Side-chain swaps in an antibody Fv against Toxin

The target, Toxin, whose residues carry no prefix: MGIRWTASAAKHGVDREDALNAILHQIYHVEQFDEPRVDPGTRPDLFIGPARDGLRILEVMAVITPPSDLLIFHVMEARQKILDIAERETEK

The starting Fv, numbered sequentially along its heavy (H:) and light (L:) chains: VH: QVQLVQSGAEVKKPGASVKVSCKASGYNIKKRRINWMRQAPGQGLEWMGWISGKAGFAKYADKFQGRVTFTLDTSISTAYMELSRLRSDDTAVYYCARRSFGESGFAYWGQGTLVTVSS VL: DVVMTQSPLSLPVTLGQPASISCRSSQSLVDDDGDTDVHWYLQKPGQSPQLLIYKVSNRASGVPDRFSGSGSGTDFTLKISRVEAEDVGVYYCMQRELYPPTFGQGTKLEIK

In silico complex, binder last:
């Protein structure tokens, strides 16, 4: 698994290991969550999962390039509206 | 069709624990978070946290962290809230609630469970 | 925590007359996309709260069109164009924009 990070992924001060923990132990995964932000024509995925402390819940956005490469461009404590969307999309 | 049905009223002494149940029907409890609120007599509502049925992860409001535990028994579609080391100011009606699809607010509420803490 | 302050706390109204309830947040609740997670509930006597208005101005399913919501930033308003007997109860605003979700203290609507 190749993992790359943009400068914007550090904007909210979340350690990279916490972001990776959220992906590994994901509660929700939404494919093609948003409009392309990093690469033209490639829609990013959303991951919702815990930080390593088990207390914070994170939203992580990444572009996935097959077979398993990640470009992580957004990491922060999960916003309520993003959690709501992820929960709704899981029903679908 | 969605219904949340809670366990009956309880009377407890200070220092005890209480466990309130919330049985869900009309949807798969694994698919939606269950939120817990409480309302002291004559007072407003207070959010306590939620539990996700997908992974069993619980988020607690800071003031309850360390005293409250949320659990699920998915085999009987039931959520539980346990509050320990009860004080007289924990006397309240406790509610489970769920967000509706598309409306973002809490559209489905249990009937409430009165917990009275008195010596 | 965001404090939601309602006014008035007690609202006696004559049947058929309009009513207005204000809710003010201690912090601005507008995010970058302009979508505000502020809701209104009615708790009728002896009942659980019921959702009336979601996201400032959208009526929940089955809510009559005499109920409307408006506002932005720190100031939000629930209006009832003509009060009916079934509208008696306590009205709460709630925000879910900022952690933790918080409720106003309630406005008791009564028929005078």
């Amino acid at each position: 698994m190749g993992i790359r990070w943009t400068a914007s992924a550090a904007k909210h001060g979340v350690d990279r290991e916490d972001a990776l923990n959220a992906i590994l132990h994901q509660i929700y995964h939404v494919e093609q969550f948003d409009e392309p932000r990093v690469d033209p024509g490639t829609r990013p995925d959303l991951f919702i999962g815990p930080a390593r402390d088990g207390l914070r819940i994170l939203e992580v956005m990444a572009v996935i390039t097959p077979p398993s490469d990640l470009l992580i461009f957004h990491v922060m404590e999960a916003r309520q509206k993003i959690l709501d969307i992820a929960e709704r999309e899981t029903e679908k | 069709q969605v219904q949340l049905v809670q366990s009956g009223a309880e009377v407890k002494k200070p220092g005890a624990s209480v466990k309130v149940s919330c049985k869900a029907s009309g949807y798969n409890i694994k698919k939606r978070r269950i939120n817990w609120m409480r309302q002291a007599p004559g007072q407003g509502l207070e959010w306590m946290g939620w539990i996700s049925g997908k992974a069993g992860f619980a988020k607690y409001a800071d003031k309850f962290q360390g005293r409250v535990t949320f659990t699920l028994d998915t085999s009987i579609s039931t959520a539980y809230m346990e509050l320990s080391r009860l004080r007289s100011d924990d006397t309240a009606v406790y509610y489970c609630a769920r967000r509706s699809f598309g409306e973002s607010g809490f559209a489905y509420w249990g009937q409430g469970t009165l917990v009275t803490v008195s010596s | 925590d965001v404090v939601m302050t309602q006014s008035p706390l007690s609202l006696p109204v004559t049947l058929g007359q309009p009513a207005s309830i204000s809710c003010r947040s201690s912090q601005s609740l507008v995010d970058d996309d302009g979508d505000t997670d502020v809701h209104w509930y009615l708790q009728k006597p002896g009942q659980s709260p019921q959702l009336l208005i979601y996201k400032v101005s959208n009526r929940a399913s089955g809510v009559p069109d005499r109920f409307s919501g408006s506002g932005s930033g720190t100031d939000f308003t629930l209006k009832i164009s003509r009060v009916e007997a079934e509208d008696v109860g306590v009205y709460y605003c709630m925000q879910r924009e900022l952690y933790p979700p918080t409720f106003g203290q309630g406005t008791k609507l009564e028929i005078k």

All structures and binding outcomes here are computed predictions, not measurements.

1. What comes of the swaps H:R32Y and H:K54R, when H:Arg32 touches Glu87 and salt-bridges Glu91, and H:Lys54 rests on Ile27 and Tyr28? The variant is predicted to bind more tightly and becomes the working design. H:Tyr32 only grazes Glu87, but H:Arg54 adds a hydrogen bond to the Ile27 backbone, and H:Arg33 now reaches Gln80 and Leu83. These gains may outweigh the lost salt bridge.

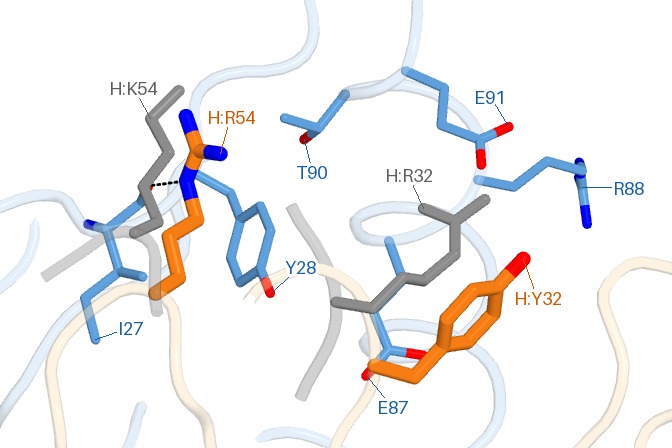
H:K54R and H:R32Y near Ile27, Tyr28, Glu87 and Glu91, with old side chains gray, new ones orange and target residues blue. Throughout, dashed lines are the polar contacts of just the one model drawn; the discussion ignores those that don't recur across predictions.

2. H:Ser52 brushes Tyr28, H:Arg99 salt-bridges Asp84 and Glu87, and H:Phe101 lies against Arg88, so how do H:S52K, H:R99Q and H:F101S fare? They are predicted to destabilize the complex greatly and are dropped. The model cannot place the antibody reliably, leaving no contacts to explain why.

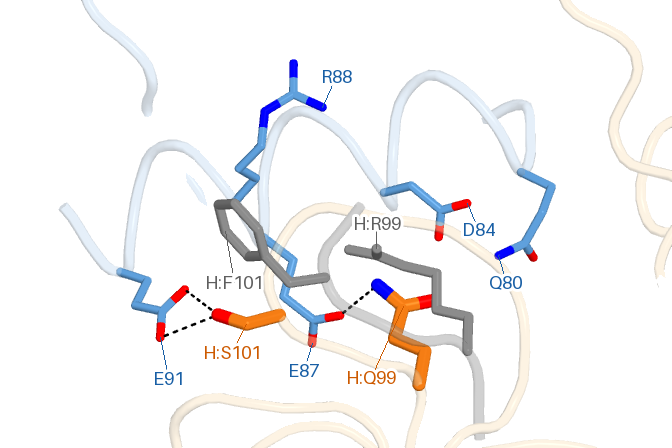
H:R99Q and H:F101S near Asp84, Glu87 and Arg88.

3. What about H:S52G, H:A55F and H:S104R, where H:Ala55 sits against Ile27 and the serines skim Tyr28 and Asp84, respectively? This set is computed to be very unfavorable and is discarded. H:Arg104 pairs with Asp84, but H:Phe55 merely grazes Gln26, and H:Arg54 loses its hold on Ile27. A bulky ring or a flexible glycine may unseat their loop.

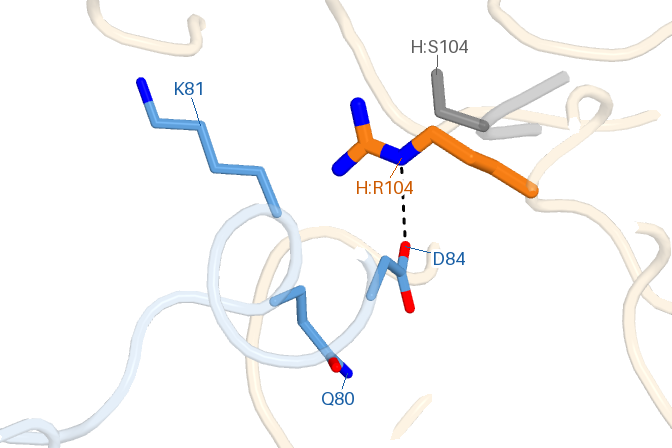
H:S104R beside Gln80, Lys81 and Asp84.

4. With H:Phe57 covering Gly54, Leu55 and Ile57, L:Asp31 salt-bridging Lys81 and L:Tyr99 hydrogen-bonding Gln80, what do H:F57L, L:D31V and L:Y99T do? The variant is predicted to bind far more weakly, so the working design stands. H:Leu57 still meets Ile57, but both light-chain polar links vanish, plausibly because valine has no charge and threonine lacks the reach.

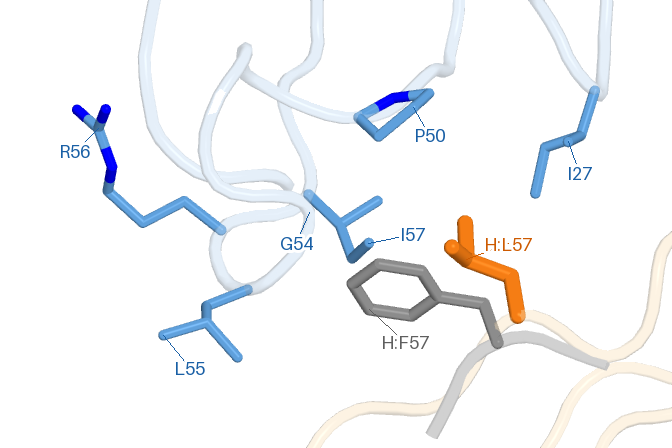
H:F57L among Ile27, Gly54, Leu55 and Ile57.

5. H:Tyr32 grazes Glu87 and H:Trp50 leans on Ile57, so what follows from H:Y32A and H:W50H? The pair is predicted to be harmless, though it is not kept. H:Ala32 still grazes Glu87, and H:His50 brushes Gln80 and Leu83. L:Arg96 replaces L:Tyr99 in hydrogen-bonding Gln80, perhaps evening the balance.

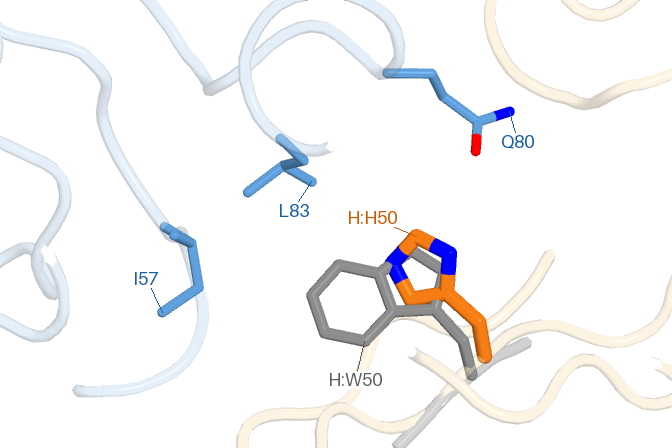
H:W50H with Ile57, Gln80 and Leu83.

6. How much do H:K30T, H:G102R and L:P101L matter, given that neither heavy-chain residue holds a lasting contact and L:Pro101 only skims Gln80? Together they are expected to help, and they enter the working design. The new residues touch no more than the old, so the cause is unclear. A repulsion between L:Asp37 and Asp84 disappears, but another arises between H:Arg99 and Arg88.

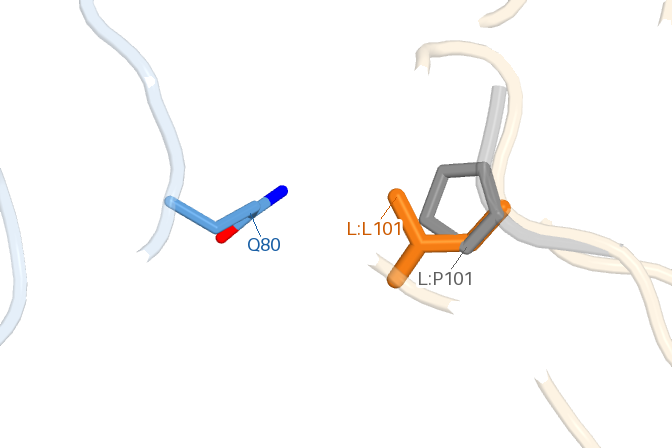
L:P101L beside Gln80.

7. H:Lys31 hydrogen-bonds the Thr90 backbone, while H:Arg33 and H:Arg99 each salt-bridge Asp84 and Glu87. What happens with H:K31S, H:R33E and H:R99T? They are predicted to be very harmful and are set aside. No dependable arrangement emerges, but removing two positive charges and facing these acids with a glutamate probably turns attraction into repulsion.

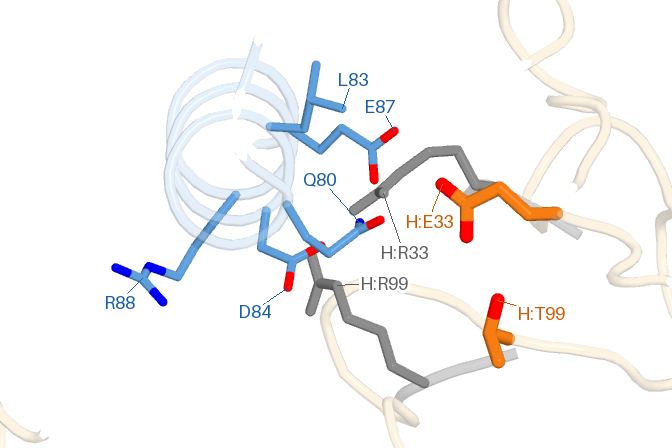
H:R33E and H:R99T near Gln80, Asp84 and Glu87.

8. What if H:K31S, at that Thr90 contact, comes instead with H:F101Y, against Arg88, and L:D32S, which has no steady partner? Predicted binding is essentially unchanged, and the working design stays. H:Ser31 gives up the hydrogen bond, which seems dispensable, L:Ser32 brushes Lys81, and H:Tyr101 keeps an aromatic ring on Arg88.

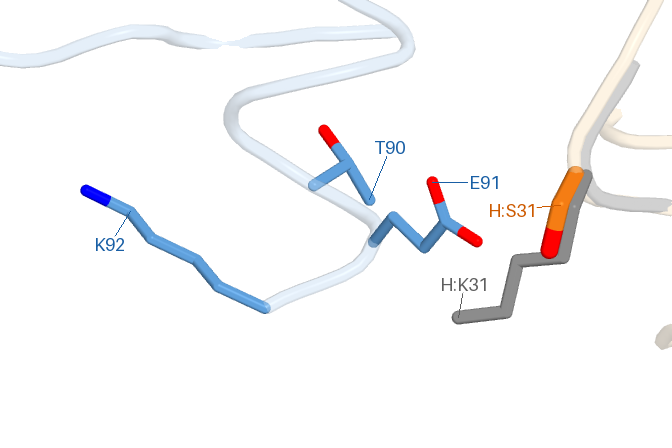
H:K31S with Thr90, Glu91 and Lys92.

9. H:Tyr32 skims Glu87, H:Arg54 hydrogen-bonds the Ile27 backbone, and H:Phe57 nestles among Ile27, Pro50 and Ile57. Where do H:Y32F, H:R54G and H:F57Y lead? They are expected to hurt and are not adopted. H:Phe32 still skims Glu87, and H:Tyr57 bonds to the Leu55 backbone but leaves Ile27 and Pro50. H:Gly54 hardly reaches the target, so thinner coverage of Ile27 is a likely cost.

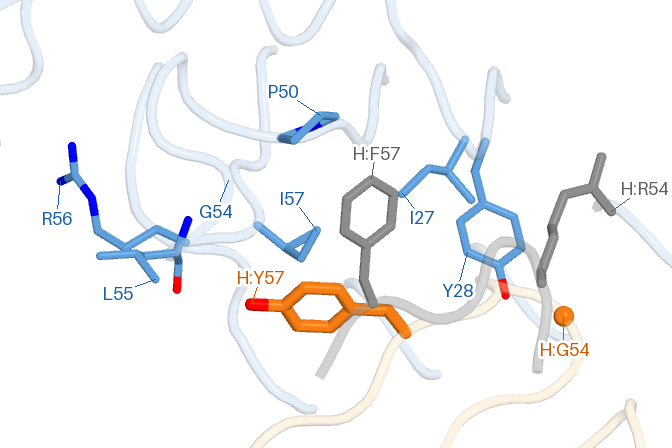
H:F57Y and H:R54G around Ile27, Tyr28, Leu55 and Ile57.

10. With H:Ala55 against Ile27 and L:Leu101 just reaching Gln80, what is the effect of H:A55L and L:L101R? Much weaker binding is predicted, and both are dropped. The antibody's placement is too uncertain to show why. Crowding at H:55 would fit round 3, although the new arginine could also be responsible.

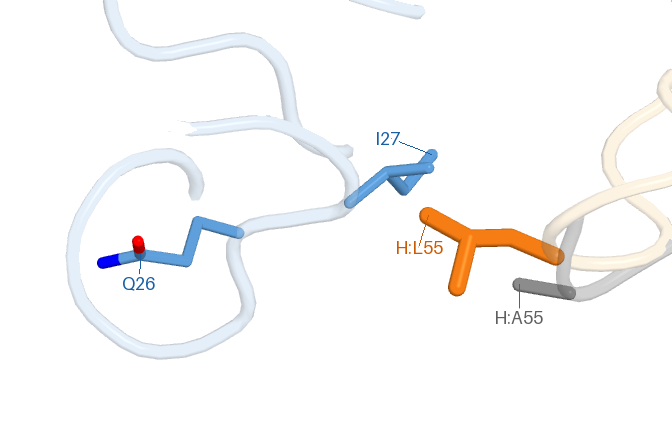
H:A55L near Gln26 and Ile27, with the variant laid onto the earlier design's pose.

11. H:Lys31 bonds to the Thr90 backbone, H:Ser52 has no regular contact, and H:Arg99 bridges Asp84 and Glu87 close to Arg88. What do H:K31S, H:S52I and H:R99I bring? They are predicted to stabilize the complex and join the working design. H:Ser31 makes only glancing contacts, H:Ile52 settles on Ile27, and H:Ile99 lies against Asp84. Added hydrophobic contact and less repulsion from Arg88 may repay the lost salt bridges, especially as H:Arg33 still pairs with both acids.

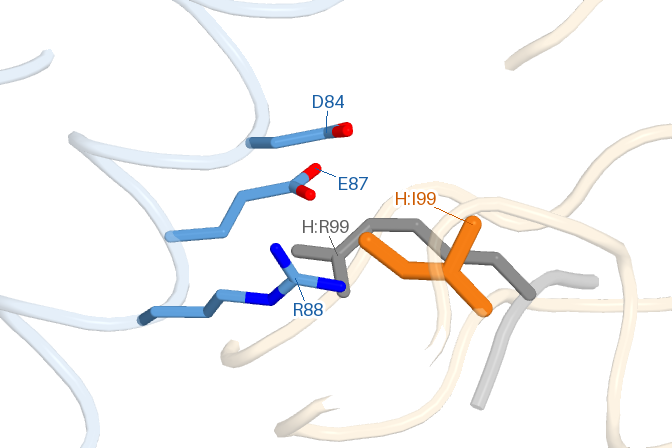
H:R99I with Asp84, Glu87 and Arg88.

12. Both H:Arg102 and H:Ser104 graze Arg88, and the serine also brushes Asp84, so what do H:R102K and H:S104R change? The swaps are computed to be about neutral and are not retained. H:Lys102 finds no lasting partner, while H:Arg104 salt-bridges Asp84. That gain may be offset as H:Ser100 and H:Phe101 lose their backbone hydrogen bonds to Arg88.

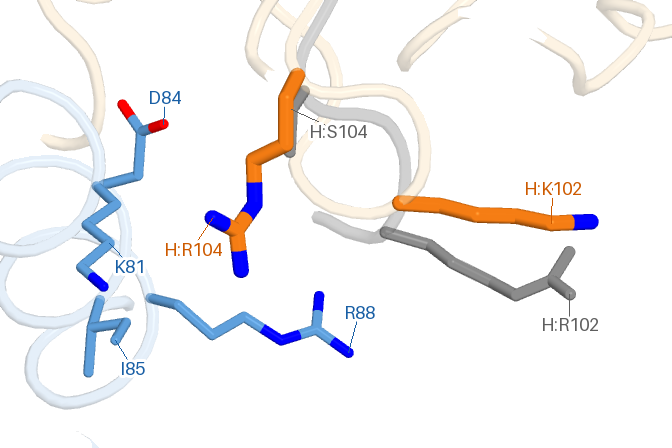
H:S104R and H:R102K near Asp84, Ile85 and Arg88.

13. H:Arg33 engages Gln80, Leu83, Asp84 and Glu87, the H:Ser100 backbone bonds to Arg88, and L:Arg96 holds Gln80 and Asp84. How does the complex take H:R33Y, H:S100G and L:R96Y? They are predicted to destabilize it severely and are discarded. Without a trustworthy structure the reason is a guess, but tyrosines cannot supply the charge that both arginines offer Asp84.

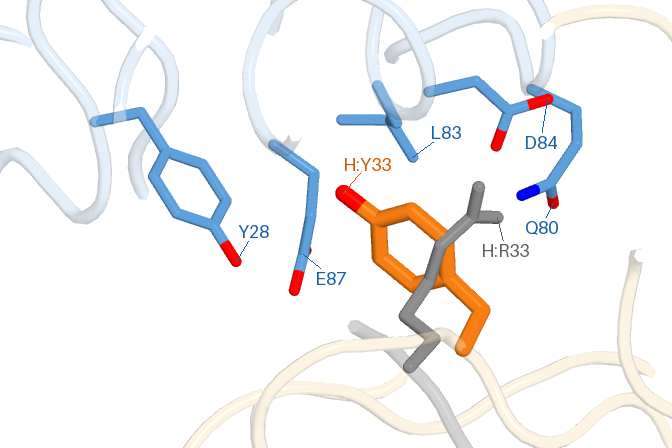
H:R33Y among Gln80, Leu83, Asp84 and Glu87.

14. What about H:R33K and H:S100E at those same contacts, along with H:A55L against Ile27? These are expected to hurt greatly, and the working design is unchanged. The contacts again cannot be read. Lysine may lack arginine's spread of hydrogen bonds, but bulk at H:55 or the new acid could equally be the cause.

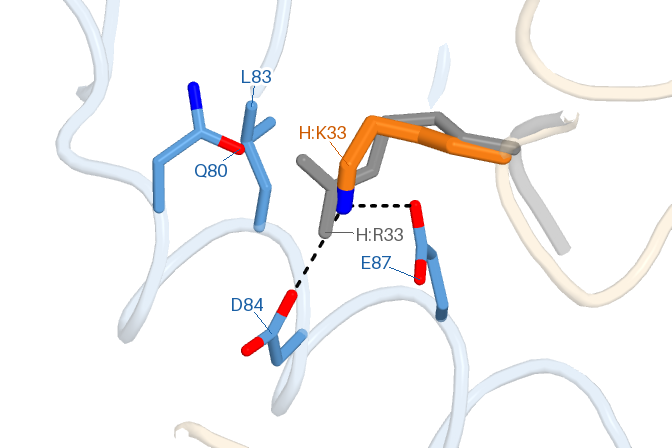
H:R33K with Gln80, Leu83, Asp84 and Glu87.

15. H:Ser31 lightly meets Tyr28, Glu87 and Glu91, and the H:Glu103 backbone bonds to Arg88, so what results from H:S31N and H:E103Y? Binding is predicted to stay about level, and neither is kept. H:Asn31 rests on Glu91, and H:Tyr103 preserves the Arg88 bond, presumably because it needs only the backbone.

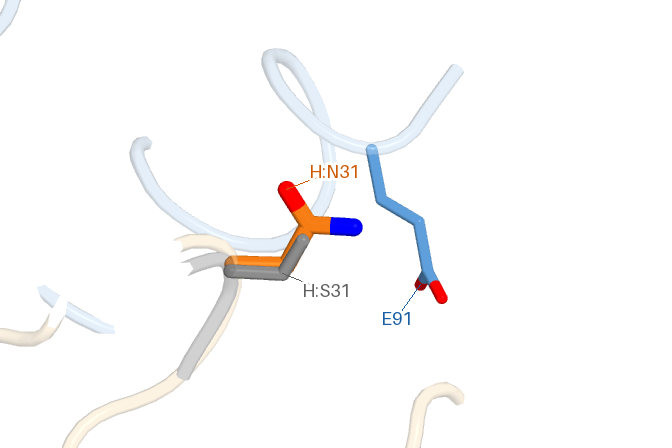
H:S31N beside Glu91.

The best design overall carries the swaps of rounds 1, 6 and 11 and is predicted to bind far more tightly than the start, with a confidently modelled interface: VH: QVQLVQSGAEVKKPGASVKVSCKASGYNITSYRINWMRQAPGQGLEWMGWIIGRAGFAKYADKFQGRVTFTLDTSISTAYMELSRLRSDDTAVYYCARISFRESGFAYWGQGTLVTVSS VL: DVVMTQSPLSLPVTLGQPASISCRSSQSLVDDDGDTDVHWYLQKPGQSPQLLIYKVSNRASGVPDRFSGSGSGTDFTLKISRVEAEDVGVYYCMQRELYPLTFGQGTKLEIK

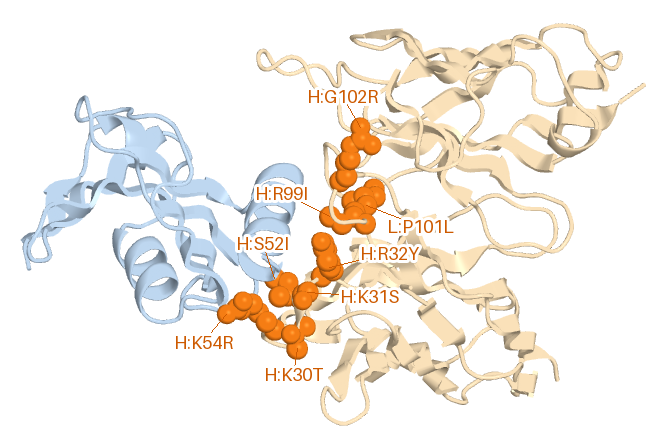
The final complex, with the target pale blue, the binder pale orange and side chains that differ from the start as orange spheres.

What, then, does this target want? Along its helical face, the predictions favor matched charges: H:Arg33 at Asp84 and Glu87, L:Arg96 at Asp84, and L:Asp31 and L:Asp33 at Lys81. L:Tyr99 and H:Tyr32 add hydrogen bonds to Gln80 and Glu91, respectively. Around Arg88, they favor an aromatic ring at H:101 and backbone hydrogen bonds from its loop, while uncharged isoleucine serves at H:99. On the strands bearing Ile27 and Ile57, they favor hydrophobic H:Ile52 and H:Phe57, a small H:Ala55, and H:Arg54 reaching the target's backbone.

The predictions argue against replacing H:Arg33, enlarging H:Ala55, trimming H:Arg54 to glycine, or stripping the light chain's polar contacts. Because every round combines swaps, each preference for a single position remains an inference.